Designing a minibinder against NusB

The target is NusB, a bacterial transcription antitermination protein, here from Kordiimonadales.

Target sequence: MAQKNKSGGARSAARLAAVQATYQLLMSEEPNAVLTIDEYKKHRLGKEIEGIEFAKADEKLFSDVVEGTWNRAEELNSLIGSSLKDGWSTDRLEKLIHAILLTGAYELSARPDVPTAVIITEYVDVTHAFCERQEASFVNGVLDKIGKTVRS

The starting design is a 69-residue minibinder with three helices.

Starting sequence: MKLSREKTKAIIKRMKKILKKAEREGSKAYYILVALYTMGQSLLKQPYPELVKEAKKLLKKAEKVRKRN

None of these binders has been made or assayed, so every structure and every effect on binding is a prediction.

The binder's N-terminal loop runs alongside the target's Q24, M27, S28 and E29. Its first helix lies across the target's Y23, M27, L96 and F130 and forms salt bridges with E94 and E132. Its second helix covers the target's L16, Q20 and A129 and reaches the loop carrying E50, I52 and F54, which the third helix also touches. Each candidate carries one mutation and is compared with the incumbent, the best design so far, which is initially the starting design.

Candidate 1. K to Y at position 21 is predicted to diminish binding sharply. In the incumbent, this first-helix lysine lies against the target's H128 and C131 and hydrogen bonds to their backbones. With tyrosine, the model finds no reliable placement for the binder, so there are no new contacts to inspect. A plausible inference is that a flexible chain ending in an amine suits the backbone carbonyls at this helix end, and a rigid ring cannot substitute. The lysine stays.

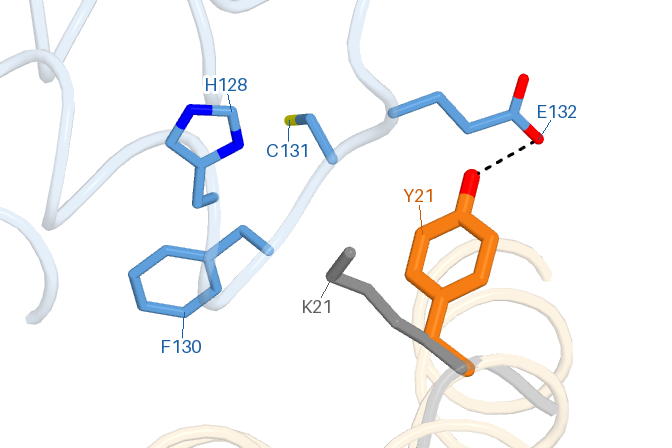
K to Y at position 21 beside the target's H128, F130, C131 and E132, with the old side chain in gray, the new one in orange and target residues in blue. Only one of the repeated predictions is pictured each time, with dashes for its possible hydrogen bonds; some don't hold up in repeat predictions, and the text doesn't count them.

Candidate 2. With T to S at position 38, the design is about as likely to bind as before, by the model. The threonine, in the second helix, rests against the target's Q20 and Y40. Serine keeps the hydroxyl but lacks the methyl group, and it instead hydrogen bonds to the target's R44 and touches F54. The whole binder also sits differently, so this is more than a local exchange of contacts. The new arrangement offers no predicted advantage, and the incumbent stands.

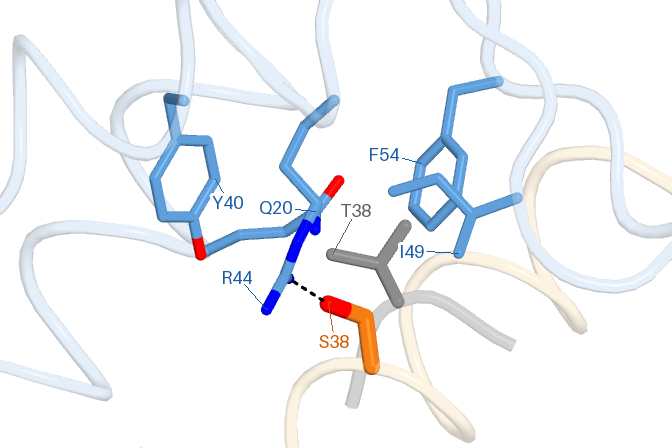
T to S at position 38, with the target's Q20, Y40, R44, I49 and F54.

Candidate 3. The mutation Y to F at position 37 is predicted to diminish binding. Both rings lie against the target's E50 and I52 from the second helix, and the binder's V34 even gains contact with the target's L16. The contacts therefore do not explain the decline. The missing hydroxyl may suit the partly polar surroundings of this target loop, although no hydrogen bond from it is seen. Tyrosine is retained.

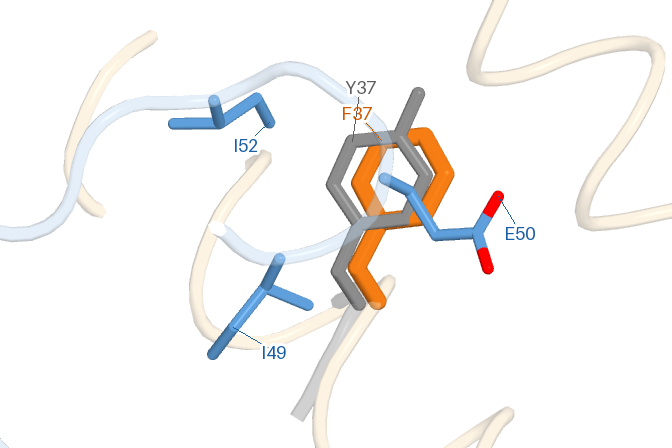
Y to F at position 37, near the target's I49, E50 and I52.

Candidate 4. Changing R to L at position 66 leaves predicted binding essentially unchanged. The third-helix arginine touches the target's I52, and leucine does likewise, suggesting that a stretch of hydrocarbon is enough for this contact. Elsewhere, the binder's A35 meets the target's L16 and its T38 meets R44, while its E63 comes close to the similarly negative E50 of the target. These shifts may offset one another. The mutation is not carried forward.

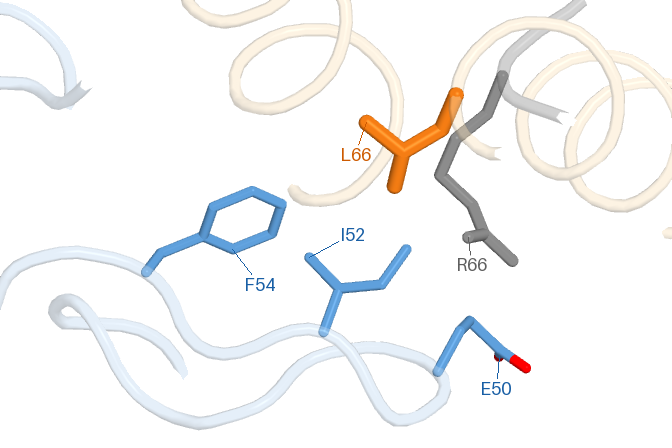
R to L at position 66, alongside the target's E50, I52 and F54.

Candidate 5. M to A at position 1 makes no appreciable difference to predicted binding. Methionine at the tip of the binder's loop touches the target's Q24 and S28, whereas the shorter alanine reaches only Q24. The binder's Y31 also picks up a contact with the target's own first residue, M1. Chain ends are often mobile, which could be why trimming this side chain matters so little. The incumbent is unchanged.

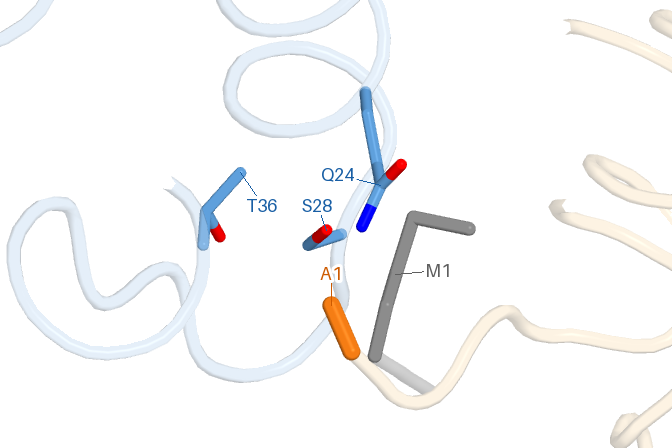
M to A at position 1, with the target's Q24, S28 and T36.

Candidate 6. A design with A to I at position 35 is less likely to bind, by the model. This second-helix alanine sits against the target's F130, and its backbone hydrogen bonds to Q20. Isoleucine preserves both interactions and also reaches the target's L16 and A129. Added hydrophobic contact can look attractive, but the result suggests that the space is tight and a branched side chain crowds it. Alanine remains.

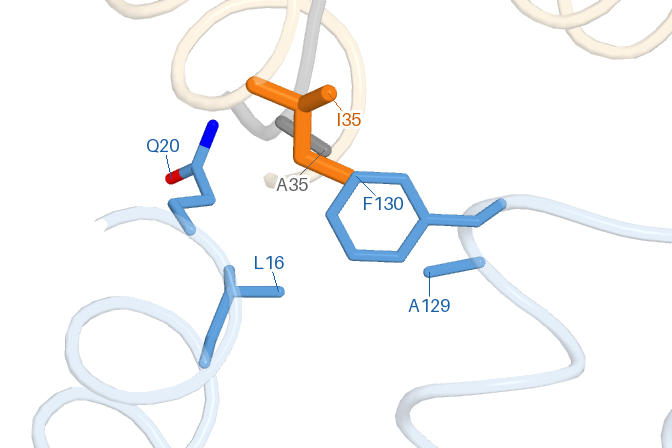
A to I at position 35, among the target's L16, Q20, A129 and F130.

Candidate 7. Y to R at position 31 is predicted to boost binding. The tyrosine, early in the second helix, leans on the target's L16. Arginine instead hydrogen bonds to the backbone of the target's S12, while the binder's V34 takes up contact with L16. The design thus seems to gain a polar interaction while keeping the leucine covered. A positive charge may also be welcome with the target's D125 nearby. This candidate becomes the incumbent.

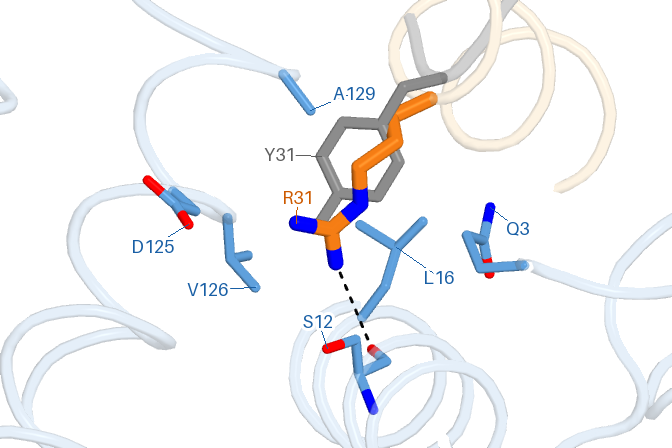
Y to R at position 31, with the target's S12, L16, D125, V126 and A129.

Candidate 8. Introducing I to W at position 32 makes the design far less likely to bind, by the model. The second-helix isoleucine fits against the target's A129, whose tiny side chain lets the two proteins approach closely. The tryptophan version yields no trustworthy complex. Its large ring system probably cannot be accommodated, though there is no structure dependable enough to confirm a clash. Isoleucine is kept.

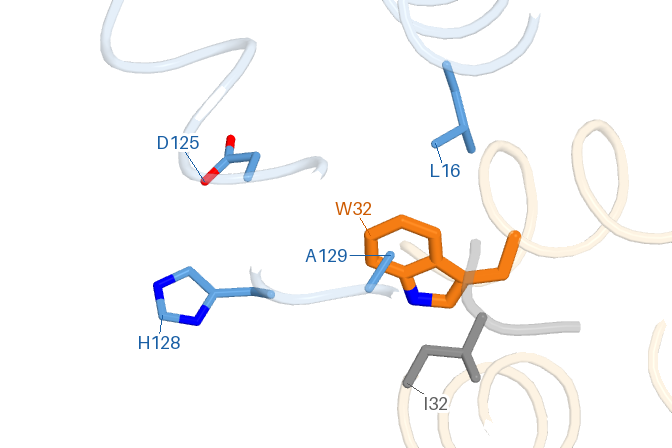
I to W at position 32, near the target's L16, D125, H128 and A129.

Candidate 9. With L to F at position 3, the design is more likely to bind, by the model. Leucine in the binder's N-terminal loop touches the target's M27. Phenylalanine holds that contact and extends over the target's Q24 and S28. A broad aromatic face often sits well against methionine, and here it probably covers the end of the target helix more completely. This candidate is the new incumbent, carrying both F3 and R31.

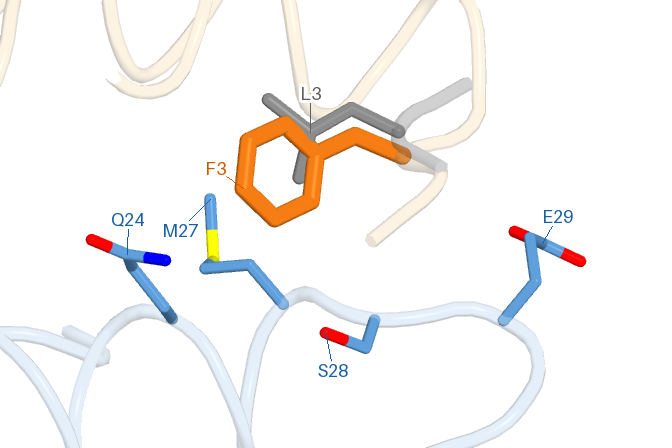
L to F at position 3, beside the target's Q24, M27, S28 and E29.

Candidate 10. A steep drop in predicted binding follows I to T at position 32. Threonine is branched like the isoleucine that meets the target's A129, but it is smaller and polar. As with tryptophan, the model cannot settle on a convincing complex. Taken together, these variants suggest that the site needs both hydrophobic character and a moderate size. The incumbent keeps I32.

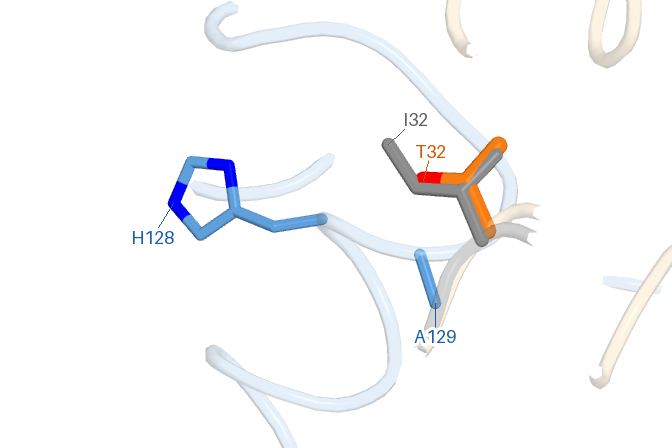
I to T at position 32, with the variant overlaid on the earlier design's pose near the target's H128 and A129.

Candidate 11. K to D at position 7 is predicted to diminish binding greatly. The first-helix lysine lies along the target's M27. Aspartate still touches M27 and adds a salt bridge with the target's K95. Farther away, the binder's Y37 trades the target's I49 for F54, and its R66 loses both contact and salt bridge with E50. These changes do not clearly account for so large a decline. Perhaps lysine's long hydrocarbon stem suits methionine much better than a short, charged group does. The mutation is discarded.

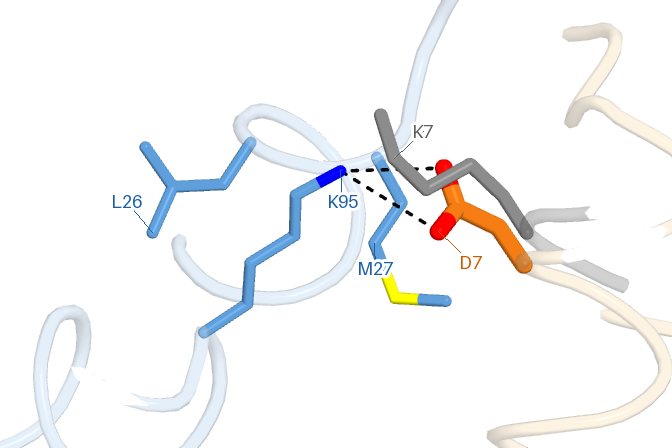
K to D at position 7, with the target's L26, M27 and K95.

Candidate 12. The mutation A to Y at position 35 leaves the design less likely to bind, by the model. Tyrosine touches the target's Q20 and F130, but alanine's backbone hydrogen bond to Q20 is gone. The binder's R14 and M39 lose their interactions with the target's F130, and its V34 leaves L16. In exchange, the binder's T38 meets the target's R44, and its M39 and S42 engage Q24. As with isoleucine, extra bulk appears unwelcome, here seemingly displacing neighbors from the hydrophobic patch. Alanine stays.

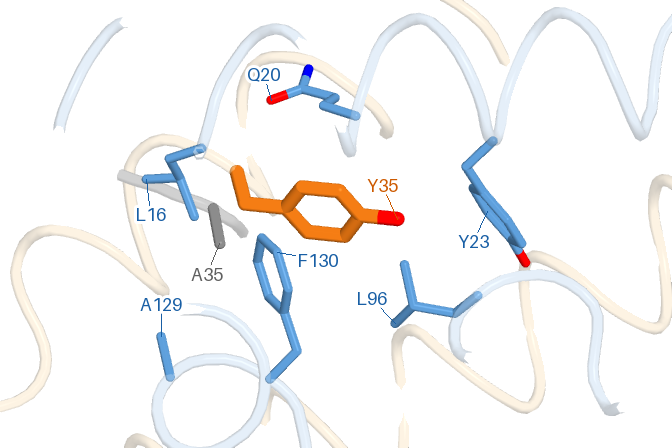
A to Y at position 35, surrounded by the target's L16, Q20, Y23, L96, A129 and F130.

Candidate 13. Substituting Y to L at position 37 is predicted to diminish binding. In the current incumbent, the tyrosine rests on the target's I49, and leucine touches both I49 and I52. The binder's Y30 gains a hydrogen bond to the backbone of the target's E53, and its E63 moves away from E50, but its I32 loses contact with A129. That loss may matter, given how sensitive position 32 is. Both replacements at position 37 also lack tyrosine's hydroxyl, a possible shared cause. The incumbent holds.

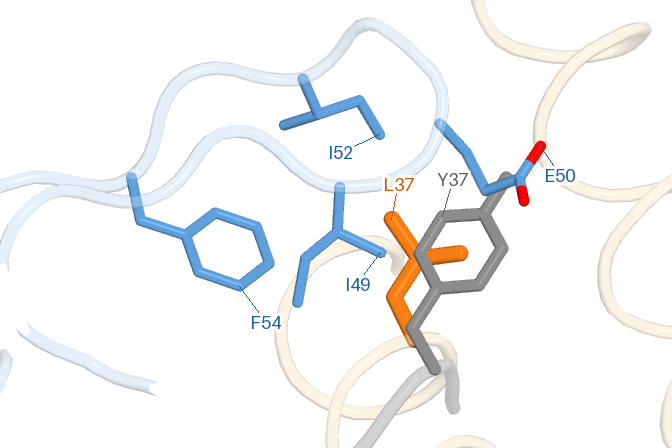
Y to L at position 37, next to the target's I49, E50, I52 and F54.

Candidate 14. After S to Y at position 4, the design is less likely to bind, by the model. The loop serine makes a backbone hydrogen bond with the target's E29, which tyrosine replaces with simple contact. The binder's R66 also shifts from the target's E50 to I52, giving up its salt bridge. A small residue probably helps the loop lie in position for the hydrogen bond. Serine is retained.

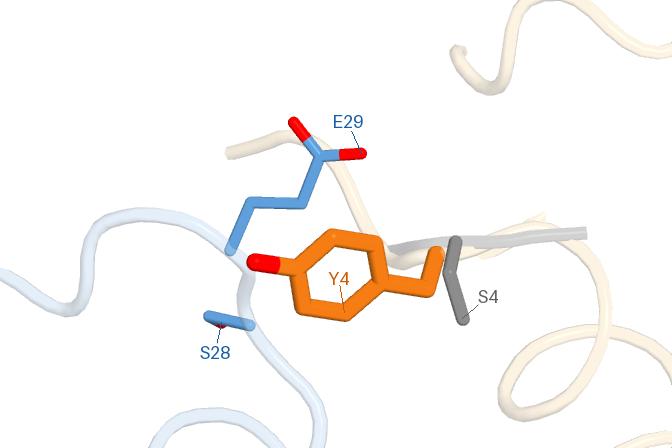
S to Y at position 4, by the target's S28 and E29.

Candidate 15. F to N at position 3 is predicted to diminish binding severely. Where phenylalanine spreads over the target's Q24, M27 and S28, the small, polar asparagine keeps no consistent contact, and the binder adopts a different pose. Together with the earlier gain over leucine, this suggests that a large hydrophobic group here helps anchor the binder. F3 remains in the incumbent.

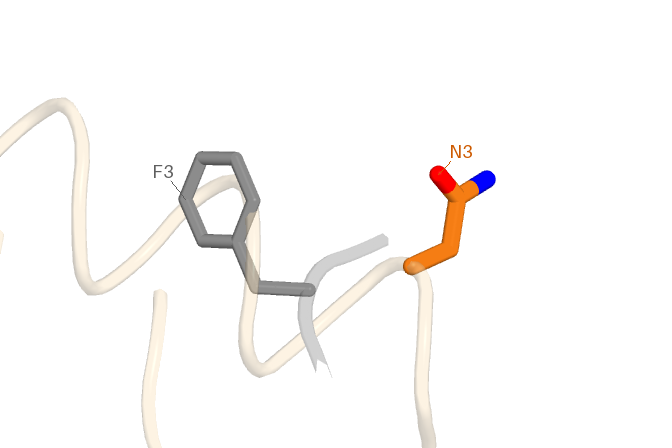
F to N at position 3, with the old binder overlaid on the new pose and no target residue close enough to draw.

Candidate 16. Predicted binding stays about level with R to K at position 31. In the current incumbent, the arginine lies against the target's L16. Lysine instead forms a salt bridge with the target's D125 and touches A129, while the binder's R66 loses its salt bridge with E50. Since the two residues perform alike through different contacts, a long, positive side chain may matter more than any particular partner. Arginine is kept.

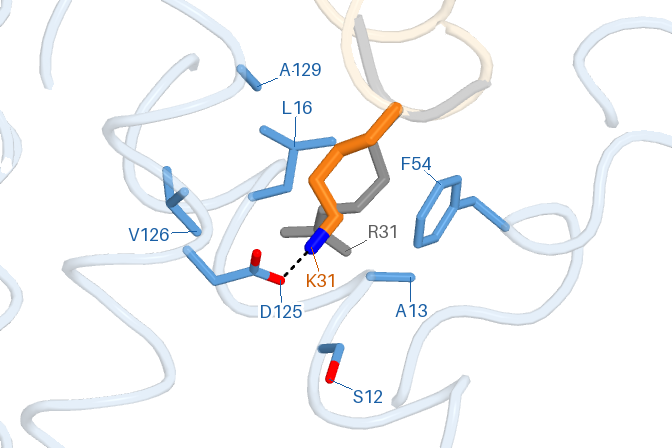
R to K at position 31, with the target's S12, L16, F54, D125 and A129.

The best design overall is candidate 9, which combines Y to R at position 31 with L to F at position 3. By the model, it is more likely to bind than the starting design, and its interface is predicted with confidence.

Final sequence: MKFSREKTKAIIKRMKKILKKAEREGSKAYRILVALYTMGQSLLKQPYPELVKEAKKLLKKAEKVRKRN

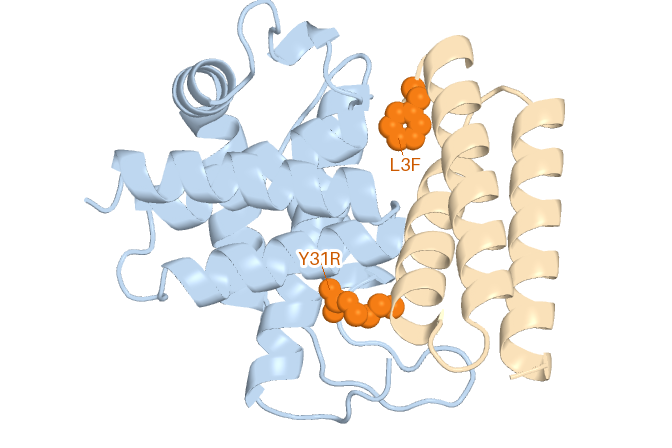
The final complex, with the target in pale blue, the binder in pale orange and the side chains that differ from the start as orange spheres.

The predictions favor a binder that covers the target's hydrophobic surface, from M27 and Y23 across F130 to A129 and L16, with closely fitting side chains. On the binder, they favor a large hydrophobic ring at position 3, a mid-sized hydrophobic residue at 32 and a small alanine at 35. Around that core, they favor lysine at 7 along the target's M27, lysine at 21 against the backbone of H128 and C131, and arginine or lysine at 31. Serine at 4 and tyrosine at 37 also fare better than the replacements tried. Binder positions 1, 38 and 66 each tolerate the one substitution examined.

The predictions argue against bulk at binder positions 4, 32 and 35, small polar residues at 3 and 32, aspartate at 7 and tyrosine at 21. Extra contacts or a new salt bridge do not by themselves improve predicted binding, so each mutation has to be judged along with what happens to the rest of the interface.